Our target today is the HTH deoR-type domain-containing protein from the DPANN group, and the binder is a nanobody; residues are counted straight along each chain.

Target sequence: MEYEEKLNERQQIALNYLSKHKKIKREEYAKMFKCSTKTAFNDLNDLVKKGVLNRMGKTGRYTYYTLKFNVQSNVQSNVQ

Starting nanobody: QVQLVESGGGLVRTGGSLRLSCAASGSRSRWYMLKWYRQAPGLQREWIATILTKKVIDYASSVEGRFTGSRENEETVYLYLNNLEPEDTAVYYCEVILLRTGQAYWGQGTQVTVSS

In silico complex, binder last:
Amino acid sequence: MEYEEKLNERQQIALNYLSKHKKIKREEYAKMFKCSTKTAFNDLNDLVKKGVLNRMGKTGRYTYYTLKFNVQSNVQSNVQ
Amino acid sequence: QVQLVESGGGLVRTGGSLRLSCAASGSRSRWYMLKWYRQAPGLQREWIATILTKKVIDYASSVEGRFTGSRENEETVYLYLNNLEPEDTAVYYCEVILLRTGQAYWGQGTQVTVSS
């Protein structure tokens, strides 16, 4: 069983970001939290390993991450 | 399987305060996002807050500065409603979305009524 407290604060804020924005790239993550791209890679891929994100696109600069399941706010244009 | 129960609603005068709670059982400490919504009669449900861990990560602009959320423990989340106005009258719901499965769970809601 995984526990909530194993997600760091950056990862939790990123999940909220992804609930409002469809995708995030490693470089955007790094800018958002003022961390290295290695830290961003490790954080994002940990979320993939935990079954929370999908890694999408081709390798390199085309790689992006999405929530495994669509979890959008109902405040704005919730479609579908 | 998650079960959610909201409580703490009631009748209060304009300018008053209430504390709502969302008690979740059966979650088994899974990774999830908890959201507060409200629905006034005849209106669409309105998102008001998103809570991860112990902090509210985001508020709707209509409630920012007046409402404060917090997670007390793995099963209980509070929403403090301050400086209430008649326009805040609604049924307040919590929703839990499990991030690994996409399943969403809702409580039955708690009524908040703000009188002039």

Every structure and every change in binding I describe is computed; none has been measured.

The first substitution is p.Val56Asp, in CDR2 of the nanobody. In the starting design, which is our first parent, Val56 has no steady contact with the target. What the p.Val56Asp variant is predicted to do to binding, relative to the parent, is improve it. Asp56 now sits against the target's Asn16, and a polar side chain plausibly suits that polar neighbor better than valine does. Contacts shift nearby too: binder Met33 trades target Ser19 for Gln72, Lys35 hydrogen-bonds to Asn74, and Trp47 packs on Asn74. Asp56 is carried forward, and this design becomes the parent.

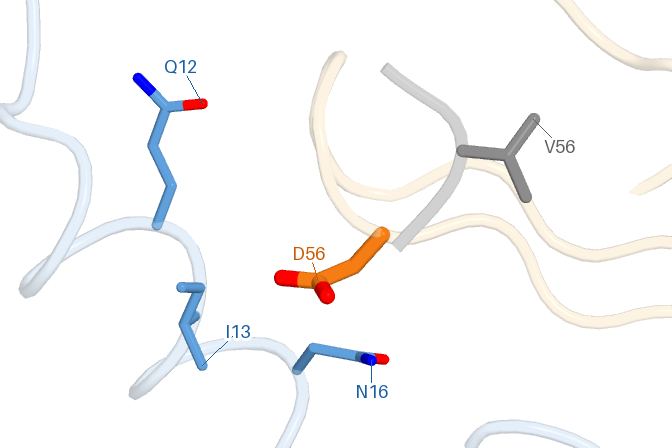
Close-up of p.Val56Asp, with the old side chain in gray, the new one in orange, and target residues Gln12, Ile13 and Asn16 in blue. Each close-up shows one of several predicted models, with close polar atoms joined by dashes; the text counts only contacts that most of the models share.

Next comes p.Asp58Glu, also in CDR2. In the parent, Asp58 forms a salt bridge with the target's Lys20, hydrogen-bonds to Ser73 and packs on Val75. Against the parent, the p.Asp58Glu variant loses on predicted affinity. The glutamate keeps both the salt bridge and the hydrogen bond, but the Val75 contact goes, as do Met33's contact with Gln72 and Lys35's hydrogen bond to Asn74. The charge is unchanged, so the likely problem is the longer side chain. Asp58 stays.

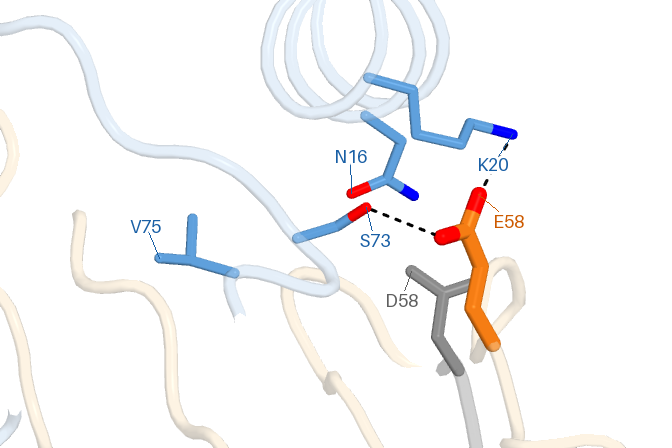
Close-up of p.Asp58Glu, with target residues Asn16, Lys20, Ser73 and Val75.

At the same position we take p.Asp58Asn, which is close to aspartate in size but has no charge. The parent residue is still the one bridging to Lys20 and reaching Ser73 and Val75. Think of p.Asp58Asn as a predicted downgrade to binding, and a large one. The model no longer places the binder with any confidence, so there are no new contacts to read. Losing the negative charge opposite Lys20 is a reasonable explanation. The parent is unchanged.

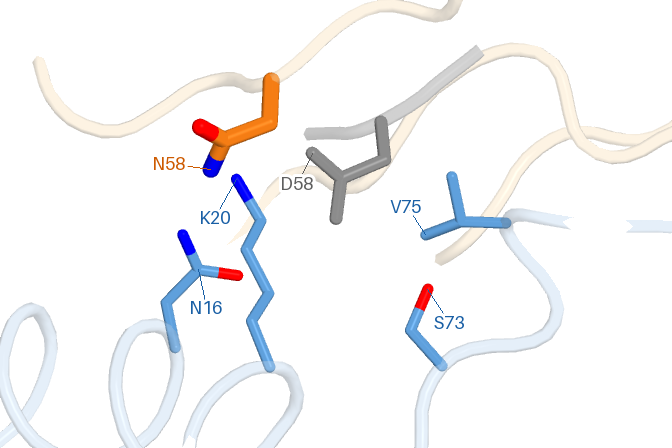
Close-up of p.Asp58Asn, with target residues Asn16, Lys20, Ser73 and Val75.

Now to CDR1, and p.Met33Asn. In the parent, Met33 packs on Val71 and Gln72 in the target's C-terminal loop. The p.Met33Asn variant is predicted to lose a great deal of affinity for the target. Again the modelled complex is too uncertain to interpret contact by contact. Asparagine is smaller and more polar than methionine, so it probably makes a poor partner for Val71. Met33 is kept.

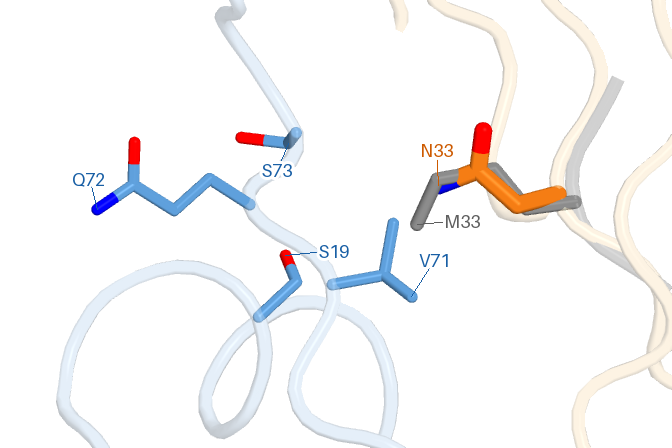
Close-up of p.Met33Asn, with target residues Ser19, Val71, Gln72 and Ser73.

Staying in CDR1, the substitution is p.Ser29Gly. Ser29 makes only glancing contact with the target's Tyr3. What the p.Ser29Gly variant is predicted to do to binding, relative to the parent, is reduce it. Glycine grazes Tyr3 just as lightly, so the local contact explains nothing. The losses lie elsewhere: Met33 to Gln72, Lys35 to Asn74 and Asp58 to Val75. Glycine's extra flexibility may loosen the loop, but that is only an inference. We return to the parent.

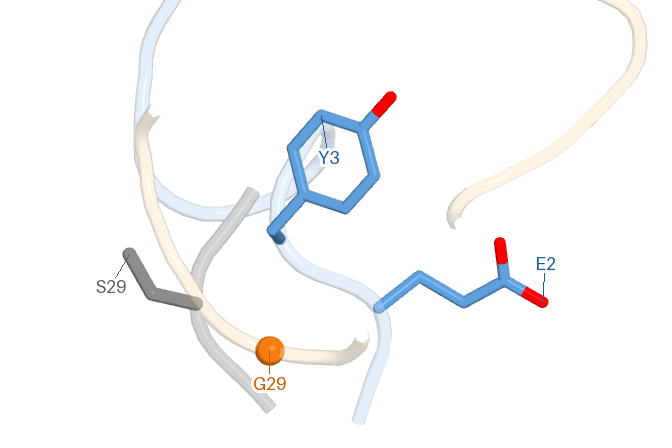
Close-up of p.Ser29Gly, with target residues Glu2 and Tyr3.

One residue back is p.Arg28Tyr. In the parent, Arg28 lies against the target's Tyr3. Against the parent, the p.Arg28Tyr variant loses on predicted affinity. Tyr28 finds no steady contact of its own. Arg30 gains a hydrogen bond to the backbone of Glu4, while Lys35 loses its bond to Asn74 and Leu99 loses Val71. The missing Tyr3 contact probably contributes, though the distant changes make it hard to say how much. Arg28 remains.

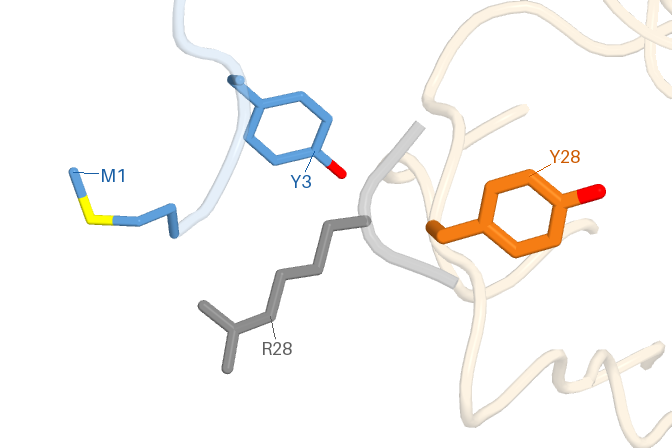
Close-up of p.Arg28Tyr, with target residues Met1 and Tyr3.

Back in CDR2, we have p.Lys55Asn. Lys55 packs on the target's Glu9 and forms a salt bridge with it. Think of p.Lys55Asn as a predicted downgrade to binding. Asn55 has no steady contact, even though Lys35, Trp47 and Thr50 all pick up new contacts with Ser73. Asparagine is shorter and uncharged, so it cannot replace the salt bridge to Glu9, and the gains at Ser73 do not appear to make up for that. The lysine stays.

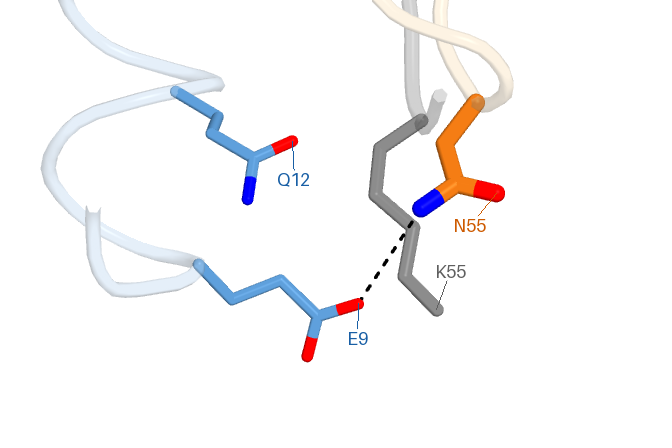
Close-up of p.Lys55Asn, with target residues Glu9 and Gln12.

We revisit position 33 with p.Met33Trp. The parent methionine is still on Val71 and Gln72. The p.Met33Trp variant is predicted to keep the affinity of the parent. Trp33 spreads over Leu15, Asn16, Ser19, Leu67 and Val71, and both Trp47 and Thr50 hydrogen-bond to the backbone of Ser73. On the other side, Lys35 loses Asn74, and Trp47 and Asp58 both lose Val75. A large aromatic seems tolerated here, with gains and losses roughly balancing. The parent keeps its methionine.

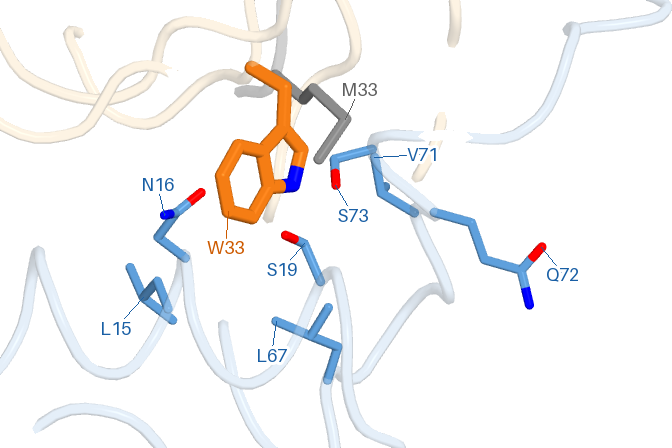
Close-up of p.Met33Trp, with target residues Leu15, Asn16, Ser19, Leu67, Val71, Gln72 and Ser73.

The next substitution is p.Leu52Tyr in CDR2. Leu52 packs on Leu15 and Asn16 of a target helix. What the p.Leu52Tyr variant is predicted to do to binding, relative to the parent, is reduce it sharply. The model gives no dependable placement for this one. Tyrosine is bulkier than leucine and carries a polar hydroxyl, so it may simply not fit the space beside Leu15. Leu52 stays.

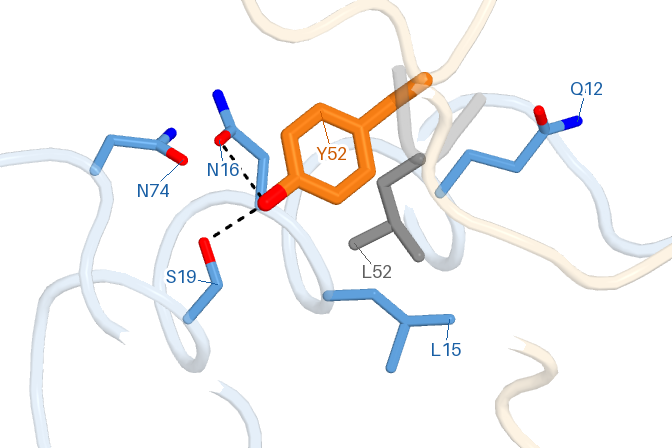
Close-up of p.Leu52Tyr, with target residues Gln12, Leu15, Asn16, Ser19 and Asn74.

In CDR1 again, p.Trp31Asp. Trp31 covers three target residues: Leu7, Lys50 and Val52. Against the parent, the p.Trp31Asp variant loses heavily on predicted affinity. The computed complex falls apart as a confident structure. A small, charged aspartate cannot supply the broad nonpolar surface that tryptophan offers Leu7 and Val52, which likely accounts for much of the loss. Trp31 is retained.

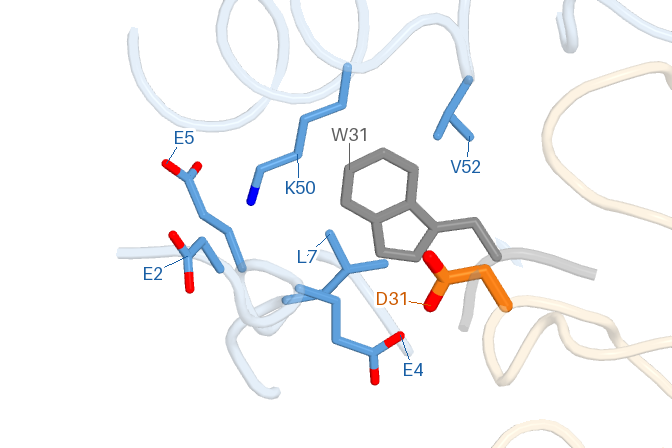
Close-up of p.Trp31Asp, with target residues Glu2, Glu4, Glu5, Leu7, Lys50 and Val52.

Next door is p.Arg30Tyr. Arg30 packs on the target's Lys6, which places two positive charges close together. Think of p.Arg30Tyr as a predicted downgrade to binding. Tyr30 packs on Glu5 instead, and Thr53 gains a hydrogen bond to Asn16, but Lys35 loses Asn74 and Asp58 loses Val75. Taking away the like charge does not help here, and the contacts do not clearly say why. Arg30 stays in the parent.

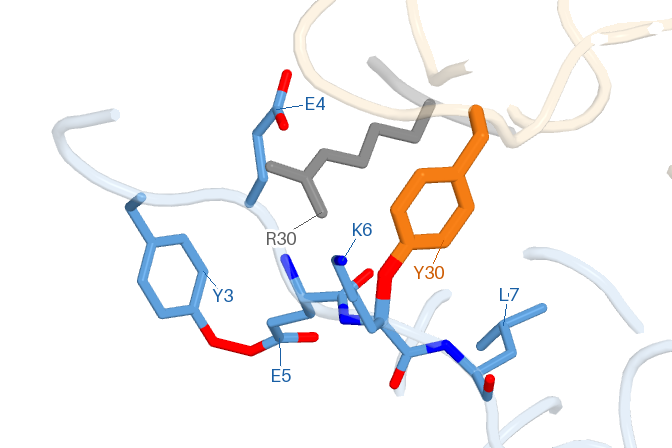
Close-up of p.Arg30Tyr, with target residues Tyr3, Glu4, Glu5, Lys6 and Leu7.

Still in CDR1, p.Lys35Pro. The Lys35 side chain hydrogen-bonds to the backbone of Gln72 and to Asn74. The p.Lys35Pro variant is predicted to lose a great deal of affinity for the target. No reliable pose comes out of the model. Proline has no side-chain group to make those hydrogen bonds, and it also restricts the backbone, so either effect could be at work. Lys35 is kept.

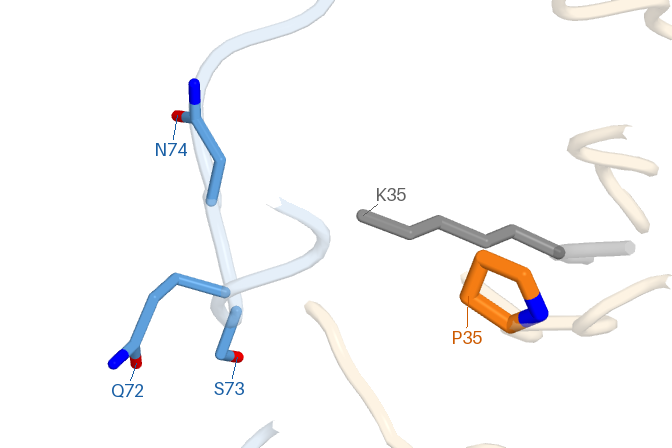
Close-up of p.Lys35Pro, with target residues Gln72, Ser73 and Asn74.

Over to CDR3, and p.Leu99Met. Leu99 packs on the target's Val52 and Val71. What the p.Leu99Met variant is predicted to do to binding, relative to the parent, is reduce it, and by a wide margin. The model loses its confident placement, so we cannot see what changes. Both side chains are nonpolar and similar in size, so the scale of this drop remains unexplained. Leucine stays.

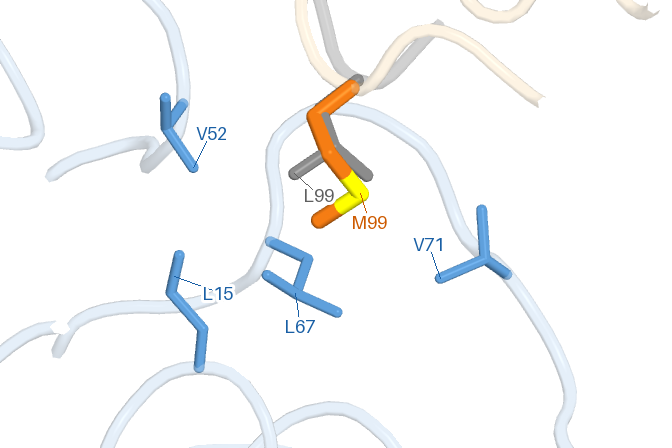
Close-up of p.Leu99Met, with target residues Leu15, Val52, Leu67 and Val71.

Position 58 returns with p.Asp58Arg. The parent aspartate still holds Lys20 by a salt bridge, with Ser73 and Val75 alongside. Against the parent, the p.Asp58Arg variant loses heavily on predicted affinity. There is no trustworthy pose for it. Arginine would bring a positive charge toward the positive Lys20, and repulsion is the natural inference. Asp58 remains.

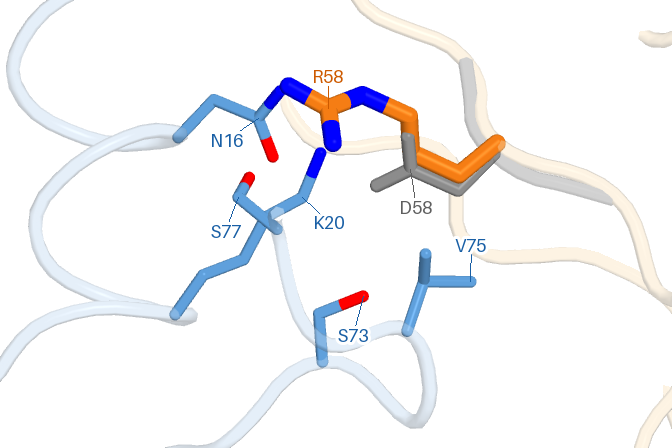
Close-up of p.Asp58Arg, laid onto the earlier design's pose, with target residues Asn16, Lys20, Ser73, Val75 and Ser77.

In CDR2, the substitution is p.Thr53Phe. Thr53 packs on Gln12 alone. Think of p.Thr53Phe as a predicted upgrade to binding. Phe53 covers Gln12, Leu15 and Asn16, and its backbone hydrogen-bonds to Asn16. Asp56 forms a salt bridge with Lys20, while Lys55 no longer packs on Glu9. The larger nonpolar surface beside Leu15 is the likely benefit. Phe53 joins Asp56 in the new parent.

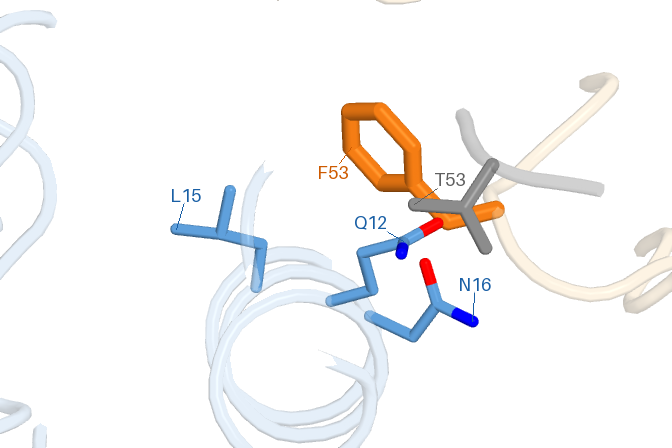
Close-up of p.Thr53Phe, with target residues Gln12, Leu15 and Asn16.

With that parent, we come back to CDR1 for p.Ser29Asn. Ser29 now hydrogen-bonds to the target's Glu4. The p.Ser29Asn variant is predicted to keep the affinity of the parent. Asn29 packs on Tyr3 instead, and Asp56 loses its salt bridge with Lys20. One polar side chain replaces another, and the exchange of contacts appears close to even. The parent keeps Ser29.

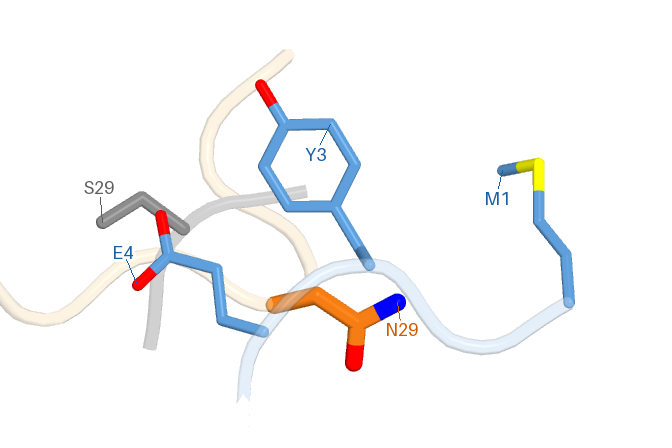
Close-up of p.Ser29Asn, with target residues Met1, Tyr3 and Glu4.

Position 30 comes up again, this time as p.Arg30Gly. In this parent, Arg30 packs on Glu4 and Lys6, and both its backbone and its side chain hydrogen-bond to Glu4. What the p.Arg30Gly variant is predicted to do to binding, relative to the parent, is improve it. Yet Gly30 makes no steady contact, and Asp56 loses its Lys20 salt bridge; the one gain is Phe53 packing on Leu7. The contacts alone do not explain the result. Glycine removes both the bulk and the charge near Lys6, whereas tyrosine removed only the charge, and that may matter. Gly30 is carried forward with Asp56 and Phe53.

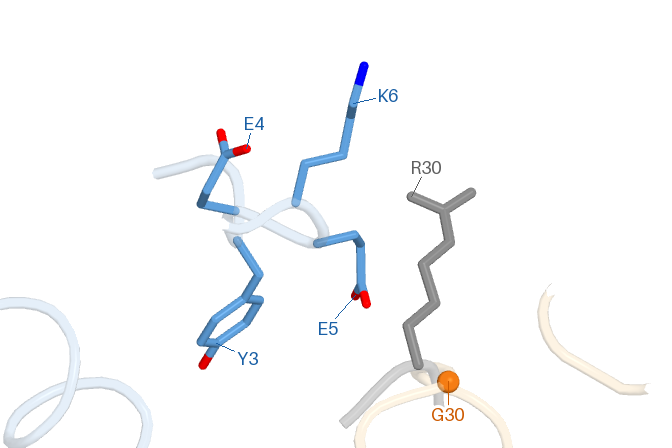
Close-up of p.Arg30Gly, with target residues Tyr3, Glu4, Glu5 and Lys6.

In CDR3, we look at p.Arg100Ile. The Arg100 side chain hydrogen-bonds to the backbone of the target's Lys50. Against the parent, the p.Arg100Ile variant loses heavily on predicted affinity. Ile100 only brushes Lys50, Gly51, Val52 and Phe69, and Leu99 gives up Val71. An isoleucine side chain cannot hydrogen-bond, so the lost link to Lys50 is the probable cause. Arg100 stays.

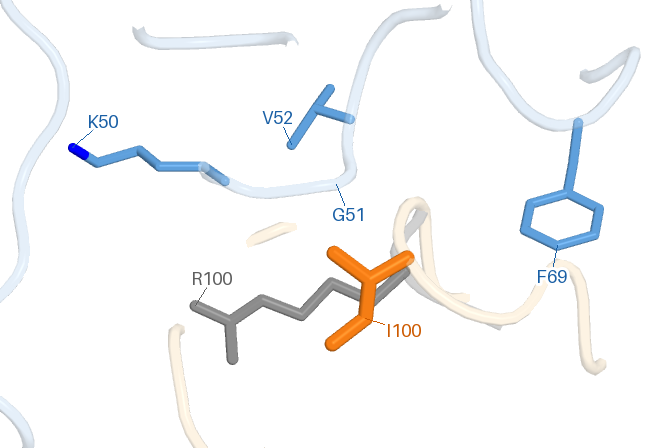
Close-up of p.Arg100Ile, with target residues Lys50, Gly51, Val52 and Phe69.

Then p.Leu52Met, in CDR2, where Leu52 packs on Leu15 and Asn16. Think of p.Leu52Met as a predicted neutral edit for binding. Met52 packs on the same two residues, which fits one flexible nonpolar side chain standing in for another. The parent keeps leucine.

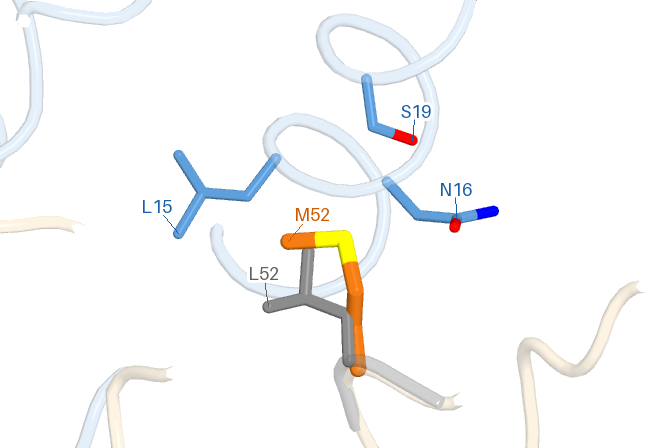
Close-up of p.Leu52Met, with target residues Leu15, Asn16 and Ser19.

That closes the series. The overall best design is p.Arg30Gly/p.Thr53Phe/p.Val56Asp, predicted to bind far better than the starting nanobody.

Final nanobody: QVQLVESGGGLVRTGGSLRLSCAASGSRSGWYMLKWYRQAPGLQREWIATILFKKDIDYASSVEGRFTGSRENEETVYLYLNNLEPEDTAVYYCEVILLRTGQAYWGQGTQVTVSS

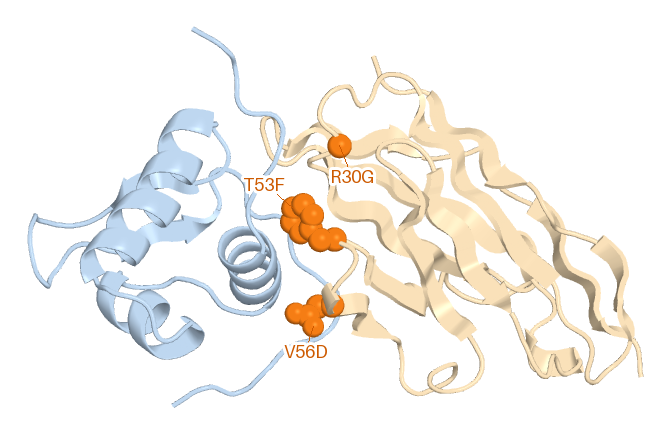
The whole final complex, with the target in pale blue, the binder in pale orange, and the side chains that differ from the start as orange spheres.

So what does this target want from a binder? The predictions favor a nonpolar core with well-placed charges around it. Trp31 covers Leu7, Lys50 and Val52, and aspartate is a poor replacement. Position 33 wants a large nonpolar side chain, methionine or tryptophan, rather than asparagine. Position 52 accepts leucine or methionine beside Leu15 but not tyrosine, while position 53 gains from phenylalanine. At 99, keep leucine against Val52 and Val71; even methionine is predicted to cost a lot, for reasons we can't see.

Around that core, charge and length both count. Position 58 wants aspartate facing Lys20: glutamate is weaker, and asparagine and arginine are much worse. Lys55 pairs with Glu9, Lys35 reaches Gln72 and Asn74, and Arg100 holds the backbone of Lys50; the single replacement tried at each is predicted to hurt. Aspartate at 56 is favored over valine.

The edge near the target's N-terminus is harder to read. Arg28 is favored over tyrosine, and at 29 serine or asparagine over glycine. At 30, glycine beats arginine once Phe53 is present, while tyrosine, tried before Phe53, falls short. A side chain that makes contacts is not always worth keeping, and the predictions reward checking that position by position.